# Minibinder variants against a peptidyl-prolyl cis-trans isomerase

The target is a peptidyl-prolyl cis-trans isomerase.

Target sequence: MSIPGKDSGAVVLETSMGRIVLELYWKHAPRTCANFYQLAKQGFYDGIIFHRVISDFMIQGGDPTGTGSGGTSIYGGLFEDELHPELRFVGAGILASANAGPNTNRSQFFITLAPTPFLDGKHTIFGRVSDGLSAVREIGAAETQDDRPREEIKIVKAMVI

Starting binder sequence: MIEEYFRAMGDLFTPEMREALRRPIEKVLRDFEESRSMPPEERERVRETVARRLFAIYQGPLVPLDTKDNEEFKRRLERFLRR

Here is the predicted structure of the unmutated complex.
Amino acid sequence: MSIPGKDSGAVVLETSMGRIVLELYWKHAPRTCANFYQLAKQGFYDGIIFHRVISDFMIQGGDPTGTGSGGTSIYGGLFEDELHPELRFVGAGILASANAGPNTNRSQFFITLAPTPFLDGKHTIFGRVSDGLSAVREIGAAETQDDRPREEIKIVKAMVI
Amino acid sequence: MIEEYFRAMGDLFTPEMREALRRPIEKVLRDFEESRSMPPEERERVRETVARRLFAIYQGPLVPLDTKDNEEFKRRLERFLRR
Repeated sequence: MSIPGKDSGAVVLETSMGRIVLELYWKHAPRTCANFYQLAKQGFYDGIIFHRVISDFMIQGGDPTGTGSGGTSIYGGLFEDELHPELRFVGAGILASANAGPNTNRSQFFITLAPTPFLDGKHTIFGRVSDGLSAVREIGAAETQDDRPREEIKIVKAMVI
Repeated sequence: MIEEYFRAMGDLFTPEMREALRRPIEKVLRDFEESRSMPPEERERVRETVARRLFAIYQGPLVPLDTKDNEEFKRRLERFLRR
């Protein structure tokens, strides 16, 4: 497997609510992009739900257990943040790594539904929605109980392009 | 009610957070306000749900972790919701 920073490629999430195309920032966050890209390529995200949806804030997924406490990485565990001052939470459709504090990245990710500048410097931003923002917004508008969609919303298939 | 909430939470919410999170918090607080006309047992269930939802918004896209700020948030939130 080649090292991030020389690779390019995007990820497509075919979700139960529509298709999302994610452009990845390989130059800024090569390790995070490689993890996400390779997990998608390997079928890791297939069947994983968006377990935490907060309207007007963000949608979160990438935990194979669906509990919010799980996930892994291609590196076998937690890995470092890749933070850059020029990448900021300026709007909807920003793809970033969920975490449990500094340098605790795994497979969980979130996509913003609105600007979240208070997250700047706290989460690796590694891409954006390049197509399918309407699907992201539809997921974000789903009925929830305790922030969990009442009807499962899942990644039917993750693909690389 | 949103202004009362931000006043109760105080310095746990920066001005930037208040602006960004206003809408999601308002939606939860609306449910809390509407619960005031419910029977006591139902009001308690709604209060517990509201507390979890407001904490999730404050915690953000974090995998669960207890911190000093999280404990202070829970303390201030409990006082706010007792009203």

None of these binders has been made or assayed, so all structures and binding outcomes are predictions.

## Helix 2 and the loop after helix 3

The first design carries L21F in binder helix 2 and is predicted to bind far worse than the start. Leu21 rests against target Phe57 and Phe118, whereas the phenylalanine variant cannot be placed reliably on the target. An aromatic ring suits such neighbours chemically, so the difficulty is probably its size or shape. The starting sequence remains the working design.

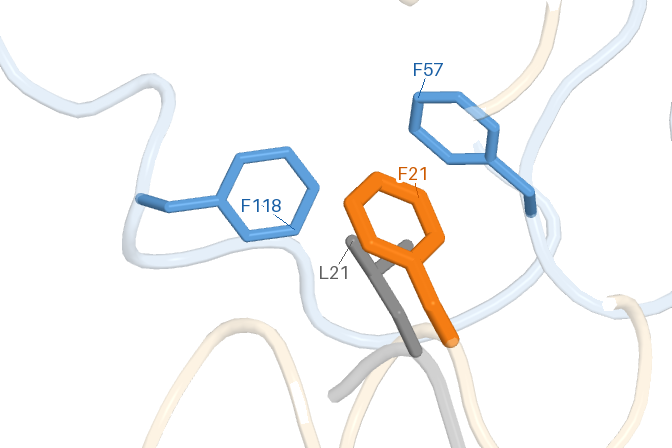
L21F beside target Phe57 and Phe118, with the old side chain in gray, the new one in orange and target residues in blue. Only one of the repeated predictions is pictured each time, with dashes for its possible hydrogen bonds; the text follows the consensus of the predictions, so the two can differ.

With V63E, in the loop after helix 3, predicted affinity increases. Val63 touches target Asn99 and Ala100 and forms a backbone-to-backbone hydrogen bond with Asn99. Glutamate keeps these contacts, reaches target Gln108 and adds a salt bridge to target Arg106. The longer, acidic side chain appears to suit this polar patch, and the variant becomes the working design.

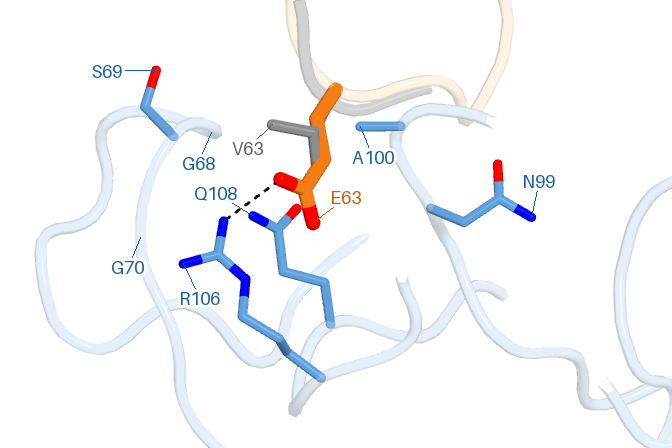
V63E with target Asn99, Ala100, Arg106 and Gln108.

P61E, in the same loop, makes the modelled interface deteriorate sharply. Binder Pro61 nestles against target Phe110, Leu119 and His123, and with glutamate no dependable binding arrangement emerges. Burying a charge among these largely nonpolar side chains is likely to be costly. The mutation is dropped.

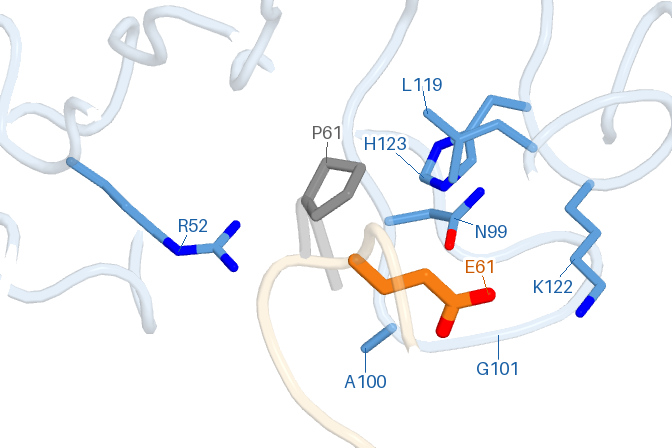
P61E with target Arg52, Asn99, Leu119 and His123.

A design with P61S is also predicted to bind much worse, and Pro61 stays. The model gives no trustworthy position for this variant. Serine is small and uncharged, so charge cannot be the whole explanation at this site. Both replacements remove the proline ring, which probably supplies a close nonpolar fit while restraining the loop backbone.

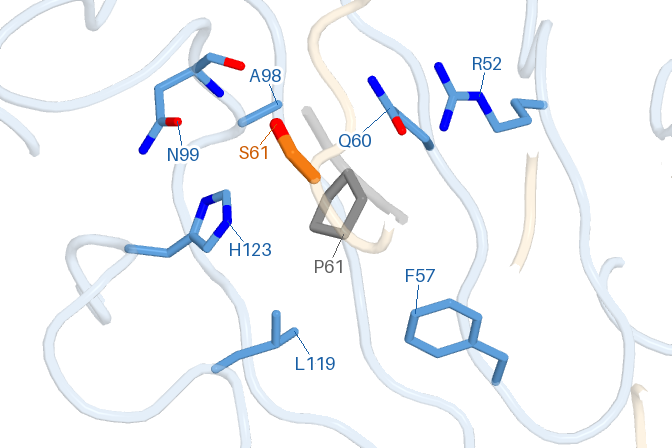
P61S laid onto the earlier design's pose, with target Arg52, Phe57, Leu119 and His123.

## Helical contacts and loop position 61

The modelled interface improves with T49S in helix 3. Thr49 only grazes target Asp146, while serine forms a hydrogen bond to it. Elsewhere, binder Arg53 comes against target Asp146, binder Leu62 meets target Ala100, and binder Pro61 gains a backbone hydrogen bond with target Asn99. Removing the threonine methyl group may let the hydroxyl orient more freely and the binder settle. T49S joins V63E in the working design.

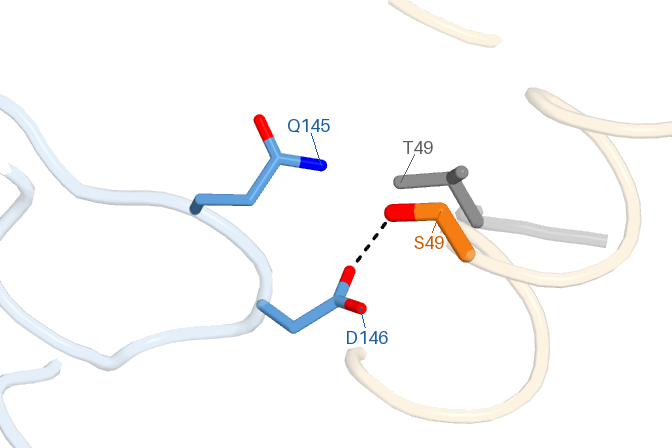
T49S with target Gln145 and Asp146.

For P24K in helix 2, predicted affinity decreases steeply. Pro24 makes only light contact with the target stretch from Ile54 to Phe57, and the lysine variant has no well-defined bound position. Those light contacts do not explain so large a loss, although a long side chain may lack room here. The working design keeps proline.

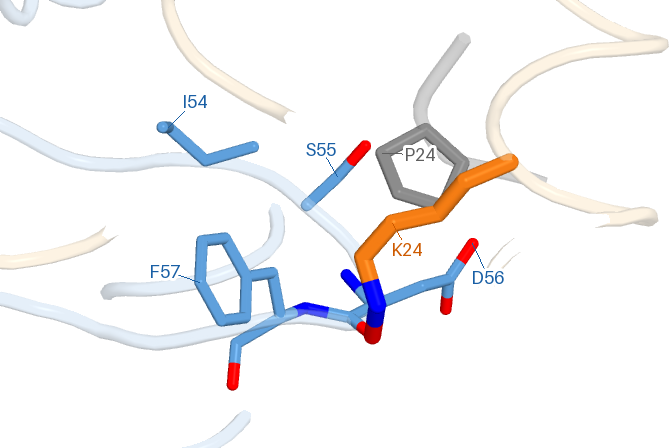
P24K with target Ile54, Ser55, Asp56 and Phe57.

The next design combines A20Y in helix 2 with P61F in the loop and is predicted to bind far worse. In the working design, Ala20 lies against target Phe118, and Pro61 fits among target Ala98, Phe110, Leu119 and His123. The double mutant cannot be docked with confidence. Either aromatic ring could crowd its site, but their effects are not separated here, and neither is kept.

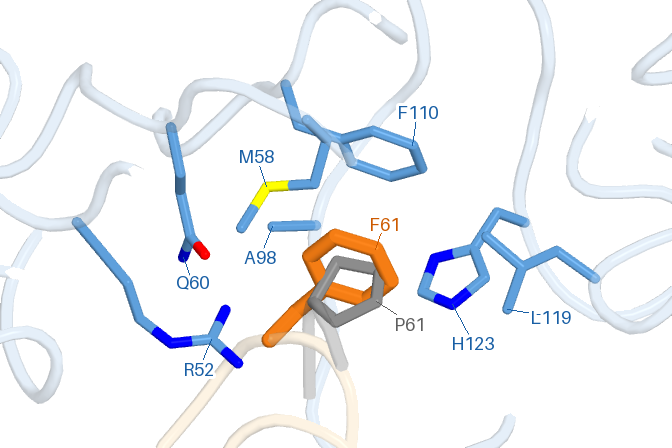
P61F with target Met58, Ala98, Phe110, Leu119 and His123.

When E16V and L21E are made together in helix 2, the modelled interface deteriorates greatly. Beforehand, binder Glu16 touches target Pro117 and binder Leu21 touches target Phe57 and Phe118; afterwards, the binder's placement is uncertain. A carboxylate facing these aromatic rings is a plausible cause, though neither mutation is examined alone. Both are discarded.

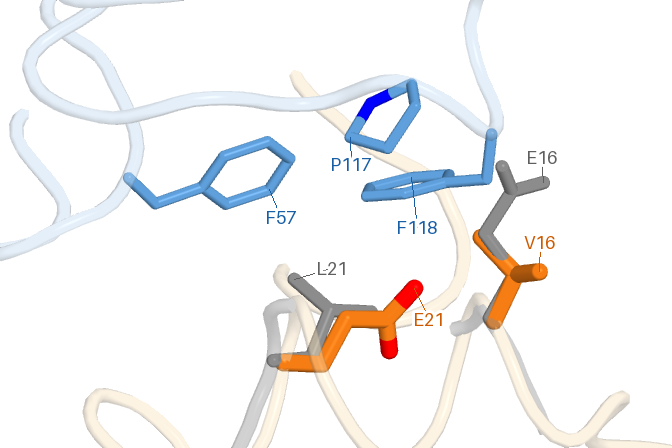
E16V and L21E laid onto the earlier design's pose, with target Phe57, Pro117 and Phe118.

P61Y brings a large decrease in predicted affinity and is not retained. Proline provides both nonpolar packing and a backbone hydrogen bond to target Asn99, while tyrosine yields no credible complex. Taken with the glutamate and serine designs, this suggests that the pocket favors the compact ring and restricted backbone of proline.

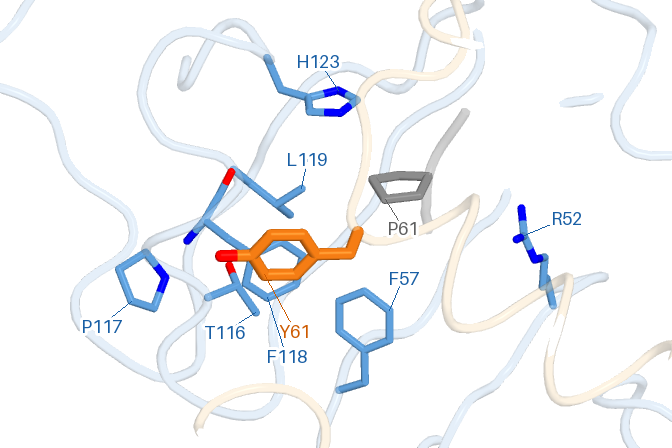
P61Y laid onto the earlier design's pose, with target Phe57, Phe118, Leu119 and His123.

## The helices facing target Ile54 to Phe57

With I57M in helix 3, the binder is predicted to bind much worse. Binder Ile57 sits against target Ile54, and the methionine variant finds no reliable placement. Both side chains are hydrophobic, so the loss may reflect the longer, more flexible and unbranched shape of methionine. Isoleucine stays.

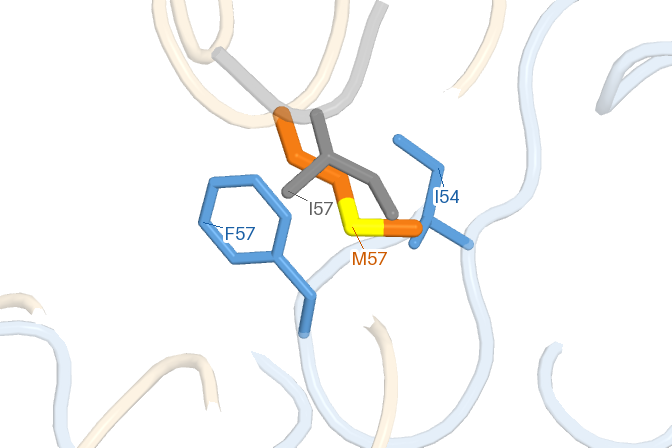
I57M with target Ile54 and Phe57.

Predicted affinity decreases with R23H in helix 2. Arg23 both lies against target Asp56 and forms a salt bridge with it. Histidine, shorter and mostly neutral, keeps the contact without the charge pairing, which probably accounts for the decline. Binder Pro24 also gains contact with target Asp56, and binder Leu62 loses contact with target Ala100. The working design retains arginine.

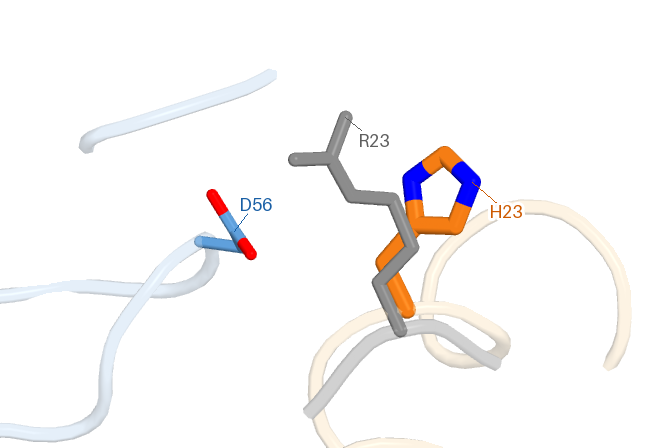
R23H with target Asp56.

L21M, also in helix 2, causes the modelled interface to deteriorate severely and is set aside. Leucine's packing against target Phe57 and Phe118 gives way to a complex too uncertain to interpret. Since methionine and phenylalanine are both nonpolar and both fare poorly, this position seems to depend on the particular shape of leucine.

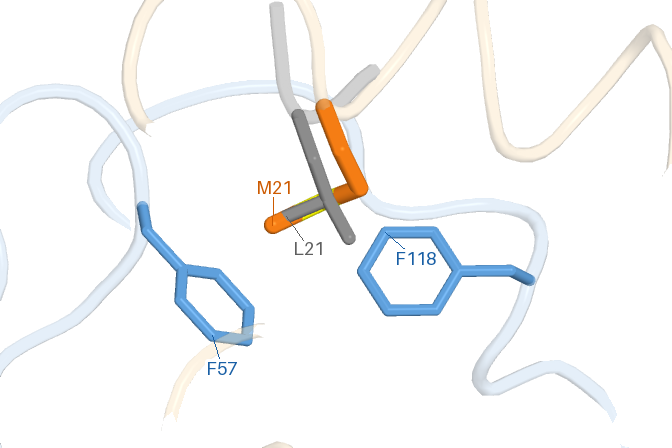
L21M with target Phe57 and Phe118.

The K27Q design, altered farther along helix 2, is predicted to bind worse. Lys27 only brushes target Ser55 in the working design, and glutamine makes no lasting contact with the target. So faint a contact explains little. However, Lys27 forms a salt bridge with target Asp56 in the starting model, so its charge may help near that residue. Lysine is kept.

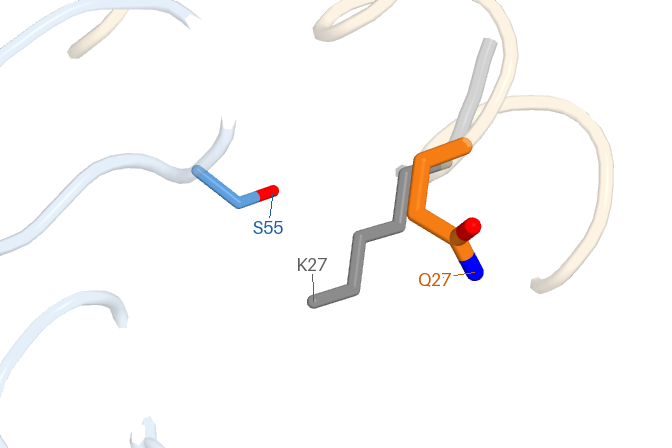
K27Q with target Ser55.

I57V in helix 3 leaves predicted affinity about the same. Valine rests against target Ile54 as isoleucine does, although binder Leu62 loses its contact with target Ala100. Valine and isoleucine both branch at the beta carbon, which may be why this replacement is tolerated and methionine is not. With no clear gain, the working design keeps Ile57.

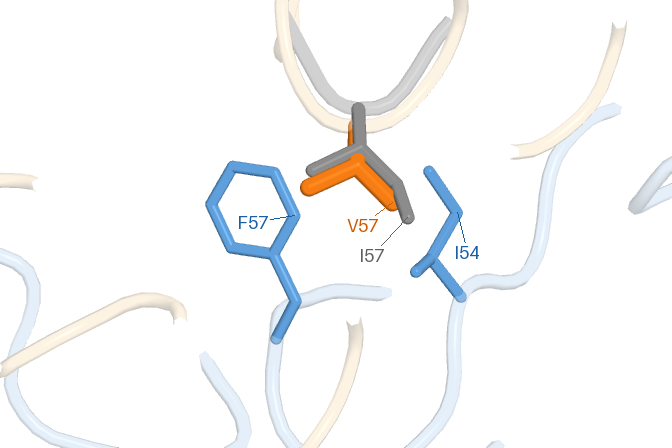
I57V with target Ile54 and Phe57.

## Helix 3 and the loop near target Arg52, Asp146 and Asp147

With A56E in helix 3, the modelled interface deteriorates. Ala56 hydrogen-bonds through its backbone to target Arg52. Glutamate trades that bond for packing and a salt bridge with the same arginine, but also lies against the like charge of target Asp147. Meanwhile, the binder's own Arg52 gains packing against target Asp146, and binder Leu62 leaves target Ala100. Repulsion and the lost hydrogen bond may outweigh the new salt bridge, and the mutation is dropped.

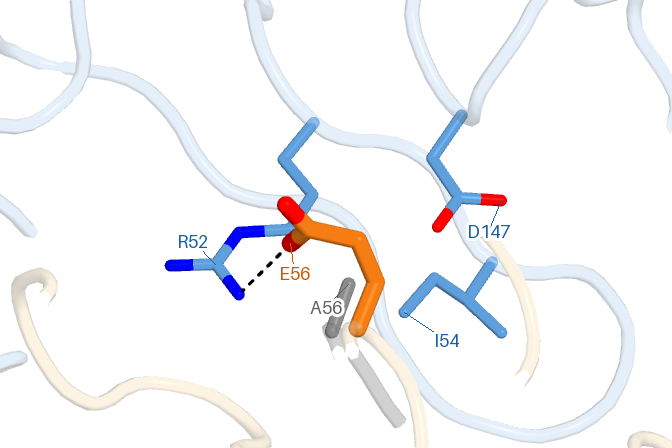
A56E with target Arg52, Ile54 and Asp147.

Predicted affinity decreases sharply with S49D in the same helix. The hydrogen bond from binder Ser49 to target Asp146 is replaced by a close approach of negative charges, which is the likely cause. Packing against target Asp146 also shifts from binder Arg53 to binder Arg52. Ser49 remains in the working design.

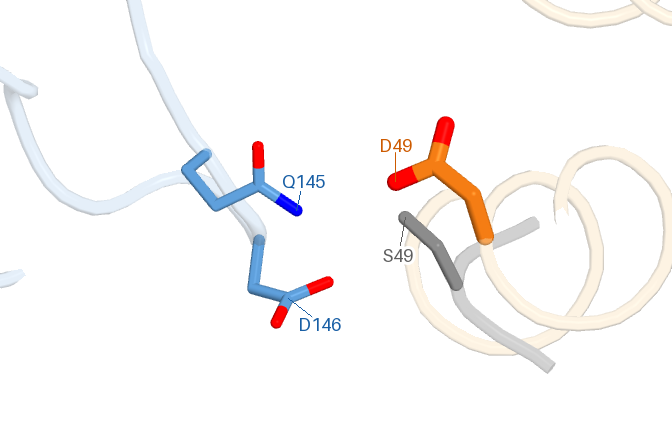
S49D with target Gln145 and Asp146.

P61E, now made in a design that contains T49S, is again predicted to bind far worse. The proline's pocket contacts and its backbone bond to target Asn99 give way to an unresolved binding mode. The gain at binder position 49 evidently does not offset replacing the ring with a charged side chain, and Pro61 is retained.

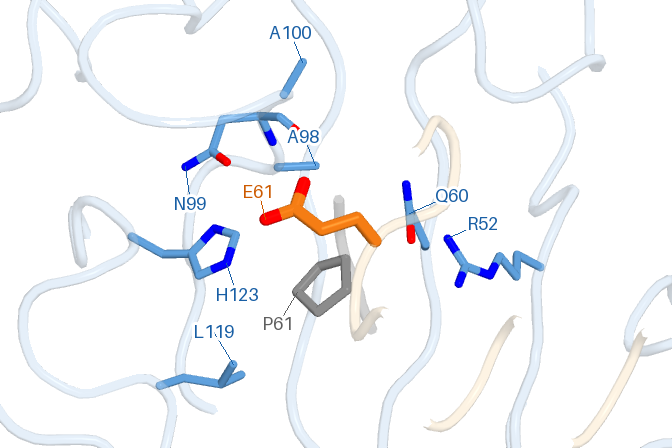
P61E laid onto the earlier design's pose, with target Arg52, Ala98, Asn99, Leu119 and His123.

A design pairing A56S in helix 3 with L62N in the loop is predicted to bind far better. Binder Ser56 keeps the backbone hydrogen bond to target Arg52 and adds side-chain hydrogen bonds to target Arg52 and Asp147. Binder Leu62 lies against target Asn99 and Ala100, whereas asparagine only skims target Arg52, Gln60, Asn99 and His123. A neutral hydroxyl can bond to both a basic and an acidic neighbour, which offers one explanation, but the gain cannot be assigned to either mutation alone. Both enter the working design.

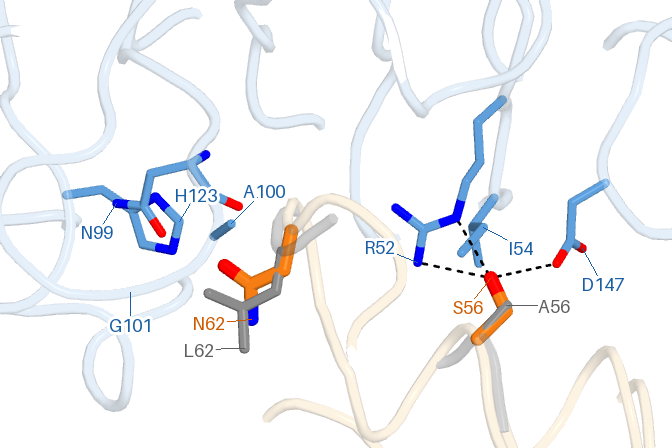
A56S and L62N with target Arg52, Asn99, Ala100, His123 and Asp147.

## The interface as a whole

The best design of the series carries T49S, A56S, L62N and V63E, and is predicted to bind far better than the start.

Final binder sequence: MIEEYFRAMGDLFTPEMREALRRPIEKVLRDFEESRSMPPEERERVRESVARRLFSIYQGPNEPLDTKDNEEFKRRLERFLRR

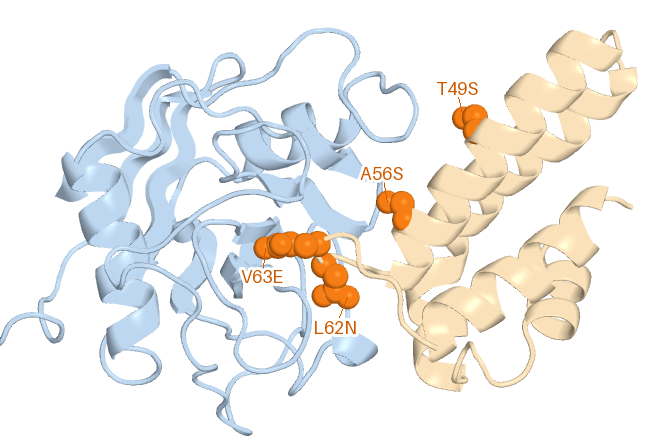
The whole final complex, with the target in pale blue, the binder in pale orange and side chains that differ from the start as orange spheres.

At the nonpolar contacts, the predictions favor closely matched shapes. Binder position 61 calls for proline against target Phe110, Leu119 and His123, and position 21 for leucine against target Phe57 and Phe118. Binder position 57 accepts isoleucine or valine against target Ile54. Binder Glu16, Met17 and Ala20 also cover target Phe118, although no design isolates their preferences.

At the polar contacts, the predictions favor complementary charges and small hydrogen-bonding groups. Binder Arg23 pairs with target Asp56, binder Glu63 pairs with target Arg106, and binder Lys27 hydrogen-bonds to target Ser55. Serine suits binder position 49 beside target Asp146. It is also favored at position 56, between target Arg52 and Asp147, at least when accompanied by binder Asn62. The loop backbone adds hydrogen bonds from Gly60 to target Arg52 and from Pro61 and Glu63 to target Asn99.

The predictions disfavor replacing binder Pro61 or Leu21, placing methionine at position 57 or lysine at position 24, and removing the positive charges at positions 23 and 27. They also disfavor acidic side chains at binder positions 49 and 56, which face target Asp146 and Asp147, even where a salt bridge to a neighbouring arginine is available.